Antibody variants against a glutaredoxin family protein

The antibody Fv studied here covers a mixed surface of helix, strand and loop on a glutaredoxin family protein, where aromatic side chains lie among acidic and basic ones. All structures and binding effects are computed, not measured, and reflect how a structure prediction model rates the interface.

Target: MAIPDVVLLTKADCHLCTEARAAVERVTKSLGVQWTEQRIDSDPQLQERFAEEIPVVLVNGIQRDFWKIDEERLTRTLKKVLES

Starting design: VH: QVQLVQSGAEVKKPGASVKVSCKASGYNFKYNIIHWVRQAPGQGLEWMGRISVLYDTAKYAPRLQDRVTMTRDTSTSTVYMELSSLRSEDTAVYYCARRPKDTGPLGYWGQGTTVTVSS VL: DVVMTQSPLSLPVTLGQPASISCKSSQSLIRPGVIGFLNWFQQRPGQSPRRLIYEVSKRDSGVPDRFSGSGSGTDFTLKISRVEAEDVGVYYCMQFLYSPLTFGQGTRLEIK

HC and LC mark the binder's heavy and light chains, each numbered sequentially. Every mutant is made from, and compared with, the working design, meaning the best so far.

Q: What does LC R31→S, in CDR-L1, do?

A: Predicted binding is greatly reduced. The arginine forms a salt bridge with target D43 and both hydrogen-bonds to and rests against target Q45. With serine, the binder cannot be placed reliably, perhaps because so small a side chain leaves this patch uncovered.

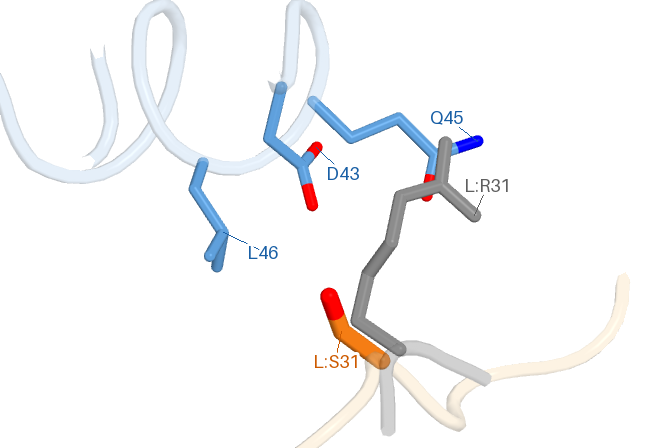
LC R31→S beside target D43, Q45 and L46, with the old side chain gray, the new one orange and target residues blue. Throughout, dashed lines are the polar contacts of just the one model drawn; the text counts only contacts that most of the models share.

Q: How does LC R31→L fare?

A: It ranks better and becomes the working design. Leucine gives up the salt bridge and hydrogen bond but still lies against target Q45. LC F37 and L97 gain contact with target R49, while HC Y55 leaves target E52. Nonpolar packing seems more useful here than charge.

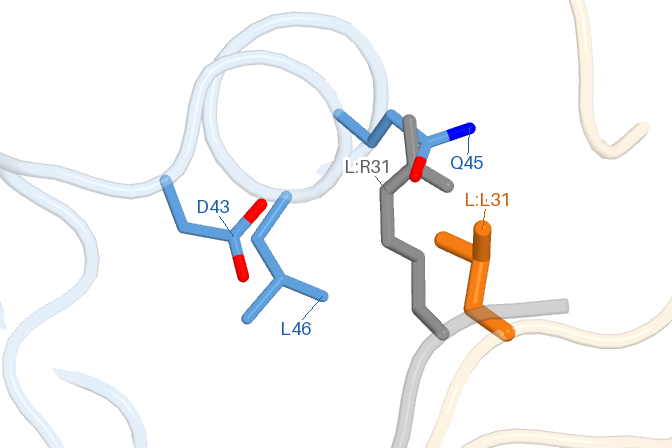
LC R31→L with target D43, Q45 and L46.

Q: What follows from HC K101→Y, in CDR-H3?

A: The calculation strongly disfavors it. Lysine pairs with target D65 and hydrogen-bonds to the backbone of target F66 and K68. Tyrosine keeps the packing on target F66 and adds R73, but loses those polar links, which probably explains the drop.

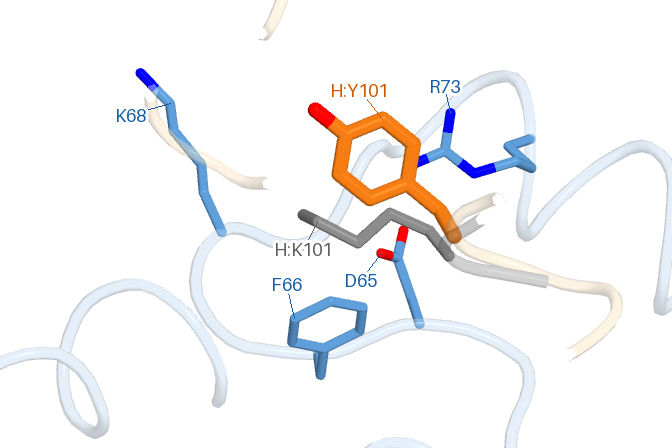
HC K101→Y among target D65, F66, K68 and R73.

Q: What is the effect of HC R50→Y, in CDR-H2?

A: The mutant ranks worse. A salt bridge to target E52 gives way to a glancing contact, suggesting that a neutral ring is a poor substitute for a positive charge beside this carboxylate.

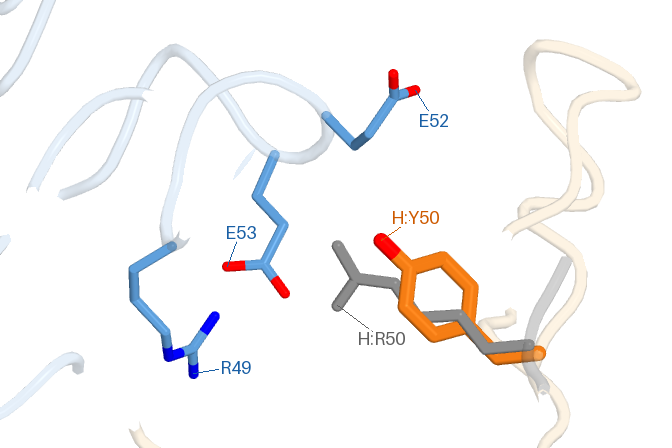
HC R50→Y near target R49, E52 and E53.

Q: How do HC R99→N, in CDR-H3, and LC I35→L, in CDR-L1, fare together?

A: They are predicted to weaken binding greatly. Arginine forms a salt bridge with target E53, hydrogen-bonds to Q63 and lies on F66, albeit near the like-charged R49. The shorter asparagine only hydrogen-bonds to E53. Leucine preserves the backbone hydrogen bond to target G61 and the packing on I62. Among other shifts, LC E55 loses its salt bridge to target R64. The HC swap looks the likelier cause, but is not isolated.

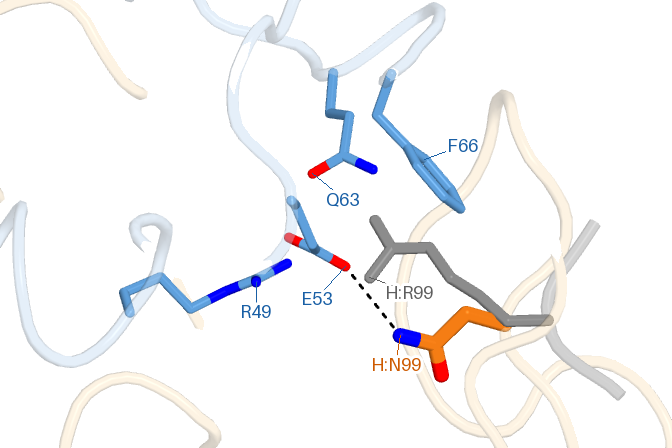
HC R99→N with target R49, E53, Q63 and F66.

Q: What does LC F96→Y, in CDR-L3, do?

A: The predicted effect is negative. The backbone hydrogen bond to target R49 fades to a marginal contact, and LC E55 no longer pairs with target R64. The added hydroxyl may fit poorly and nudge the loop.

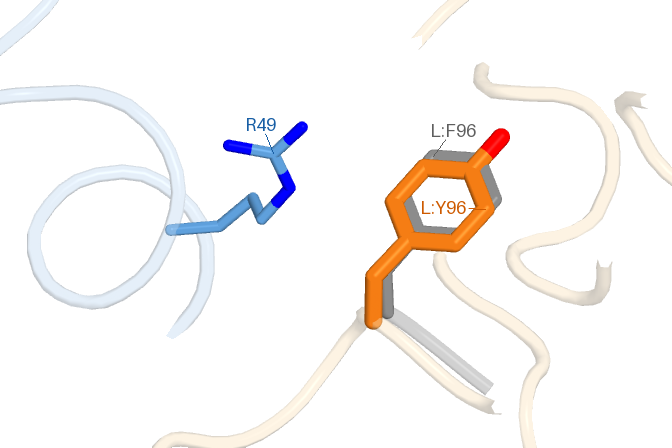
LC F96→Y beside target R49.

Q: What happens when HC K101→E accompanies LC I35→Y?

A: Predicted binding is reduced. Glutamate touches target F66 and R73 but lacks lysine's polar links and cannot pair with the acidic D65. Tyrosine keeps the backbone bond to target G61, while its packing moves from I62 to G61. Either swap could contribute.

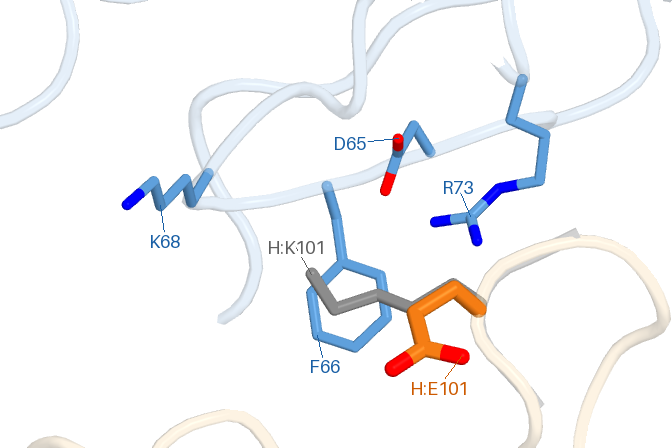
HC K101→E among target D65, F66, K68 and R73.

Q: What about HC R50→H with LC L31→N?

A: This mutant ranks far worse. No dependable pose emerges, so its contacts are unknown. It removes both the arginine that pairs with target E52 and the leucine that covers target Q45, and their shares of the loss cannot be separated.

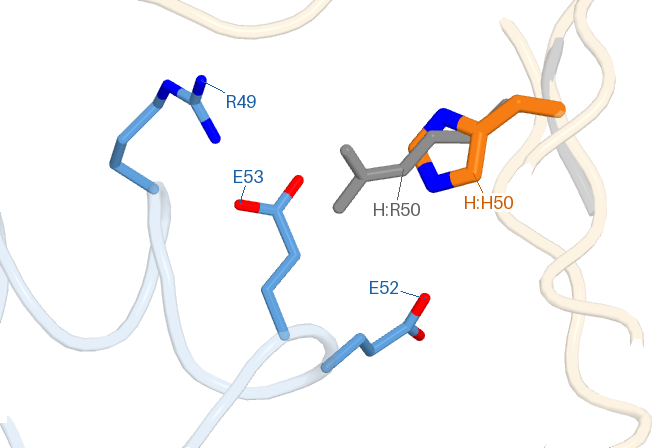
HC R50→H, overlaid on the earlier pose, near target R49, E52 and E53.

Q: How do HC N32→W, in CDR-H1, and LC V34→W, in CDR-L1, perform?

A: The pair is heavily disfavored by the calculation. Beforehand, the asparagine only grazes target W67 and the valine rests on target F50. Afterward, the model finds no convincing placement. Either bulky ring might crowd the interface.

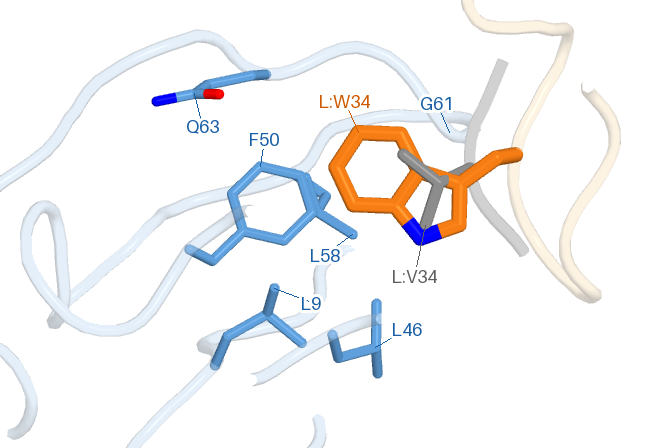
LC V34→W with target L46, F50, L58 and G61.

Q: What comes of HC D102→Y, in CDR-H3?

A: Predicted binding is sharply reduced. Aspartate has a backbone hydrogen bond to target R64 and sits against R64 and R73. Tyrosine contacts target D65 and R73 instead. HC S52 also leaves target W67, though HC Y55 regains target E52. A small acid plausibly suits the two arginines better.

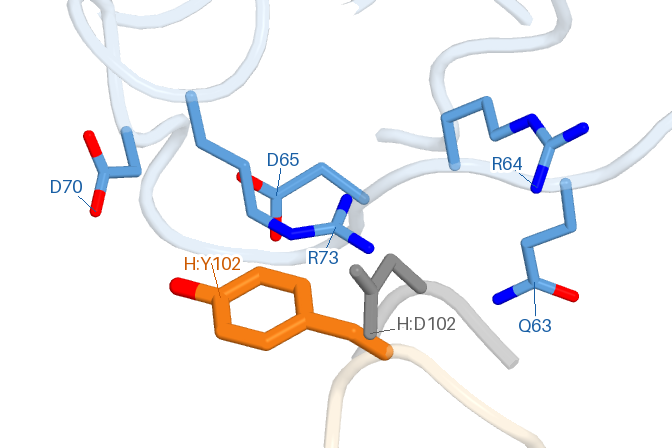
HC D102→Y near target R64, D65 and R73.

Q: How does HC K101→V with LC I35→M compare?

A: It ranks worse. Valine touches target D65, F66 and R73, but its side chain offers neither charge nor hydrogen bonds. Methionine holds the backbone bond to target G61 and loses I62. The swaps are not separated, though every mutant lacking this lysine ranks lower.

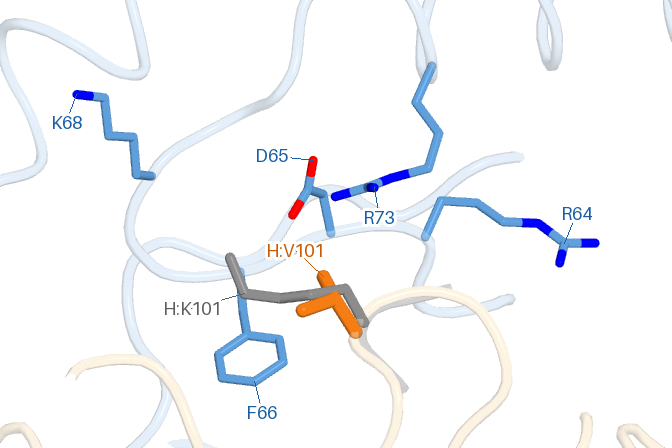
HC K101→V among target D65, F66, K68 and R73.

Q: What does LC V34→T do?

A: It is predicted to weaken binding severely. Valine lies against target F50, whereas the threonine mutant has no trustworthy pose. Since the two side chains are similar in size, the likely problem is a hydroxyl on a nonpolar patch.

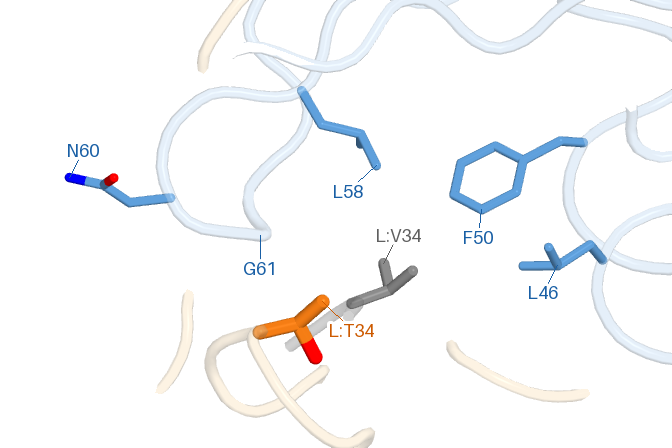
LC V34→T, overlaid on the earlier pose, near target L46, F50 and L58.

Q: What results from HC N32→S plus LC K58→Q, in CDR-L2?

A: Predicted binding is improved, and both swaps enter the working design. Serine, like asparagine, hardly reaches target W67. Glutamine settles against target I62, where lysine had no steady contact in the preceding working design. Target R64 trades its salt bridge with LC E55 for a hydrogen bond with framework residue LC Y54. Removing a positive charge near R64 may help, but neither swap can be credited alone.

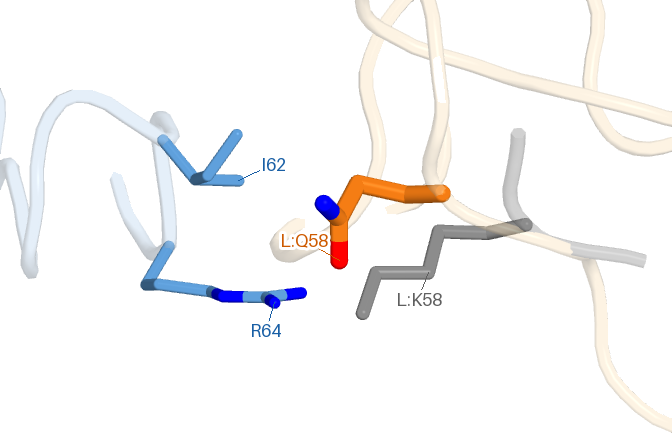
LC K58→Q beside target I62 and R64.

Q: How does LC G33→R, in CDR-L1, fare?

A: Predicted binding is essentially unchanged, so glycine stays. It only skims target L58 and G61, while arginine forms a salt bridge with target D5, touches V7 and hydrogen-bonds to T36. The contacts do not explain why this brings no gain.

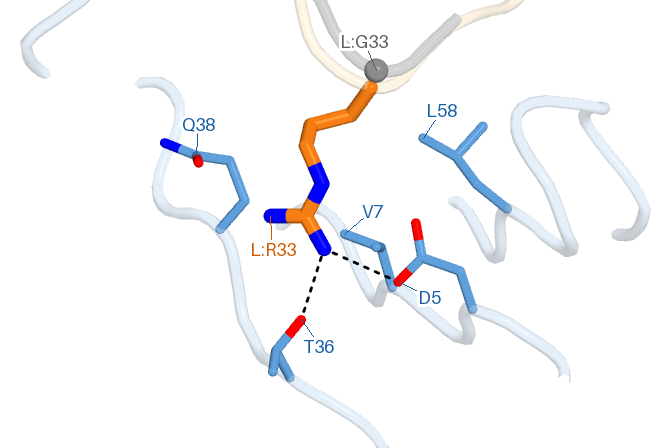
LC G33→R with target D5, V7, T36 and L58.

Q: What is the effect of LC F96→H?

A: The calculation favors it, and it joins the working design. Histidine keeps the backbone hydrogen bond to target R49 and adds another through its side chain. LC L31 gains target L46 and R49, although LC E55 leaves target I62 and HC K101 nears the like-charged target R73. The compact ring may position a polar group better than tyrosine does.

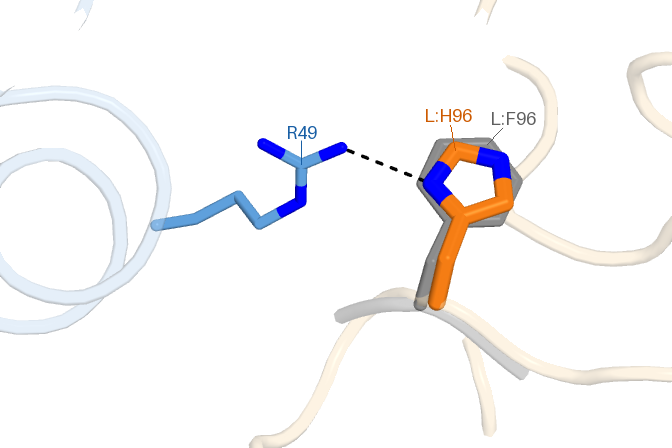
LC F96→H beside target R49.

Q: What does HC Y31→L, in CDR-H1, do?

A: It ranks about the same and is not kept. Leucine covers target W67 and K68 as tyrosine does, suggesting that this contact needs no aromatic ring.

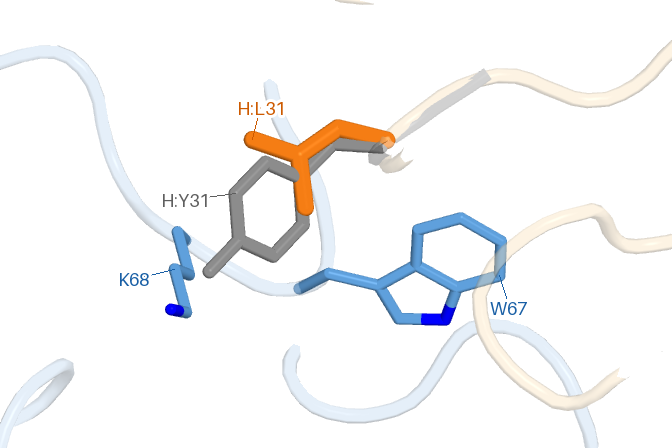
HC Y31→L against target W67 and K68.

Q: How does HC Y31→F compare?

A: The predicted effect is about neutral, and tyrosine remains. Phenylalanine also rests on target W67 and K68, so the hydroxyl appears dispensable.

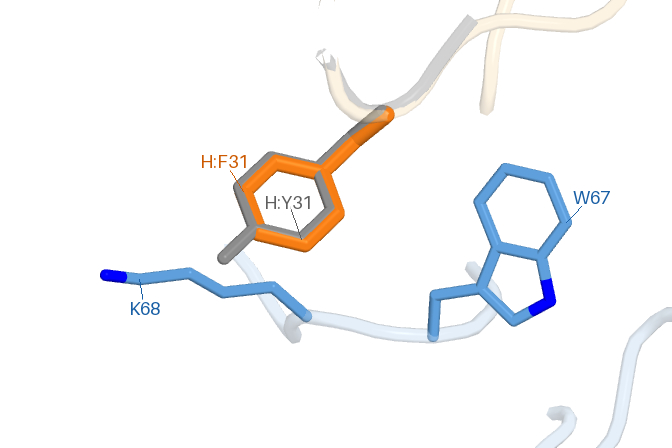
HC Y31→F against target W67 and K68.

The best design overall carries HC N32→S with LC R31→L, K58→Q and F96→H. It ranks far better than the start, and its interface is predicted with confidence.

Final design: VH: QVQLVQSGAEVKKPGASVKVSCKASGYNFKYSIIHWVRQAPGQGLEWMGRISVLYDTAKYAPRLQDRVTMTRDTSTSTVYMELSSLRSEDTAVYYCARRPKDTGPLGYWGQGTTVTVSS VL: DVVMTQSPLSLPVTLGQPASISCKSSQSLILPGVIGFLNWFQQRPGQSPRRLIYEVSQRDSGVPDRFSGSGSGTDFTLKISRVEAEDVGVYYCMQHLYSPLTFGQGTRLEIK

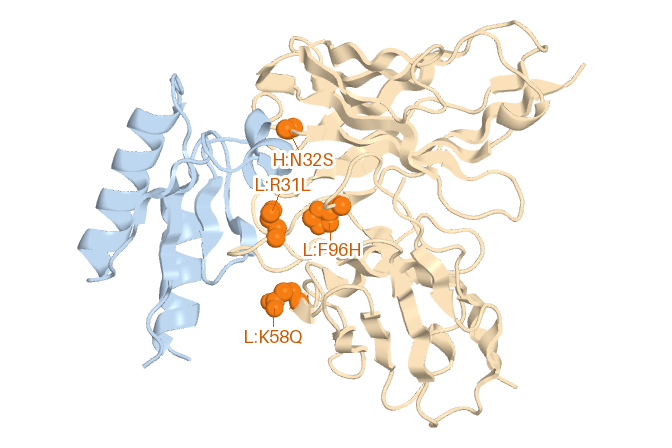
The whole final complex, with the target pale blue, the binder pale orange and side chains that differ from the start as orange spheres.

On the heavy chain, the predictions favor matched charges: HC R50, R99 and K101 facing target E52, E53 and D65 respectively, and HC D102 beside target R64 and R73. Target W67 is covered by HC Y31, I33, S52, L54 and Y55, and tyrosine, phenylalanine or leucine serve about equally at HC 31.

On the light chain, they favor modest nonpolar side chains, LC L31 and V34, over the patch around target F50, and histidine at LC 96 to hydrogen-bond with target R49. LC I35 supplies a backbone bond to target G61 and shares target I62 with a neutral LC Q58, whose support comes only from a paired swap. The predictions argue against replacing the charged heavy-chain anchors with aromatic rings, and against serine at LC 31, threonine at LC 34 or tyrosine at LC 96. Extra contacts from LC 33 bring no predicted benefit.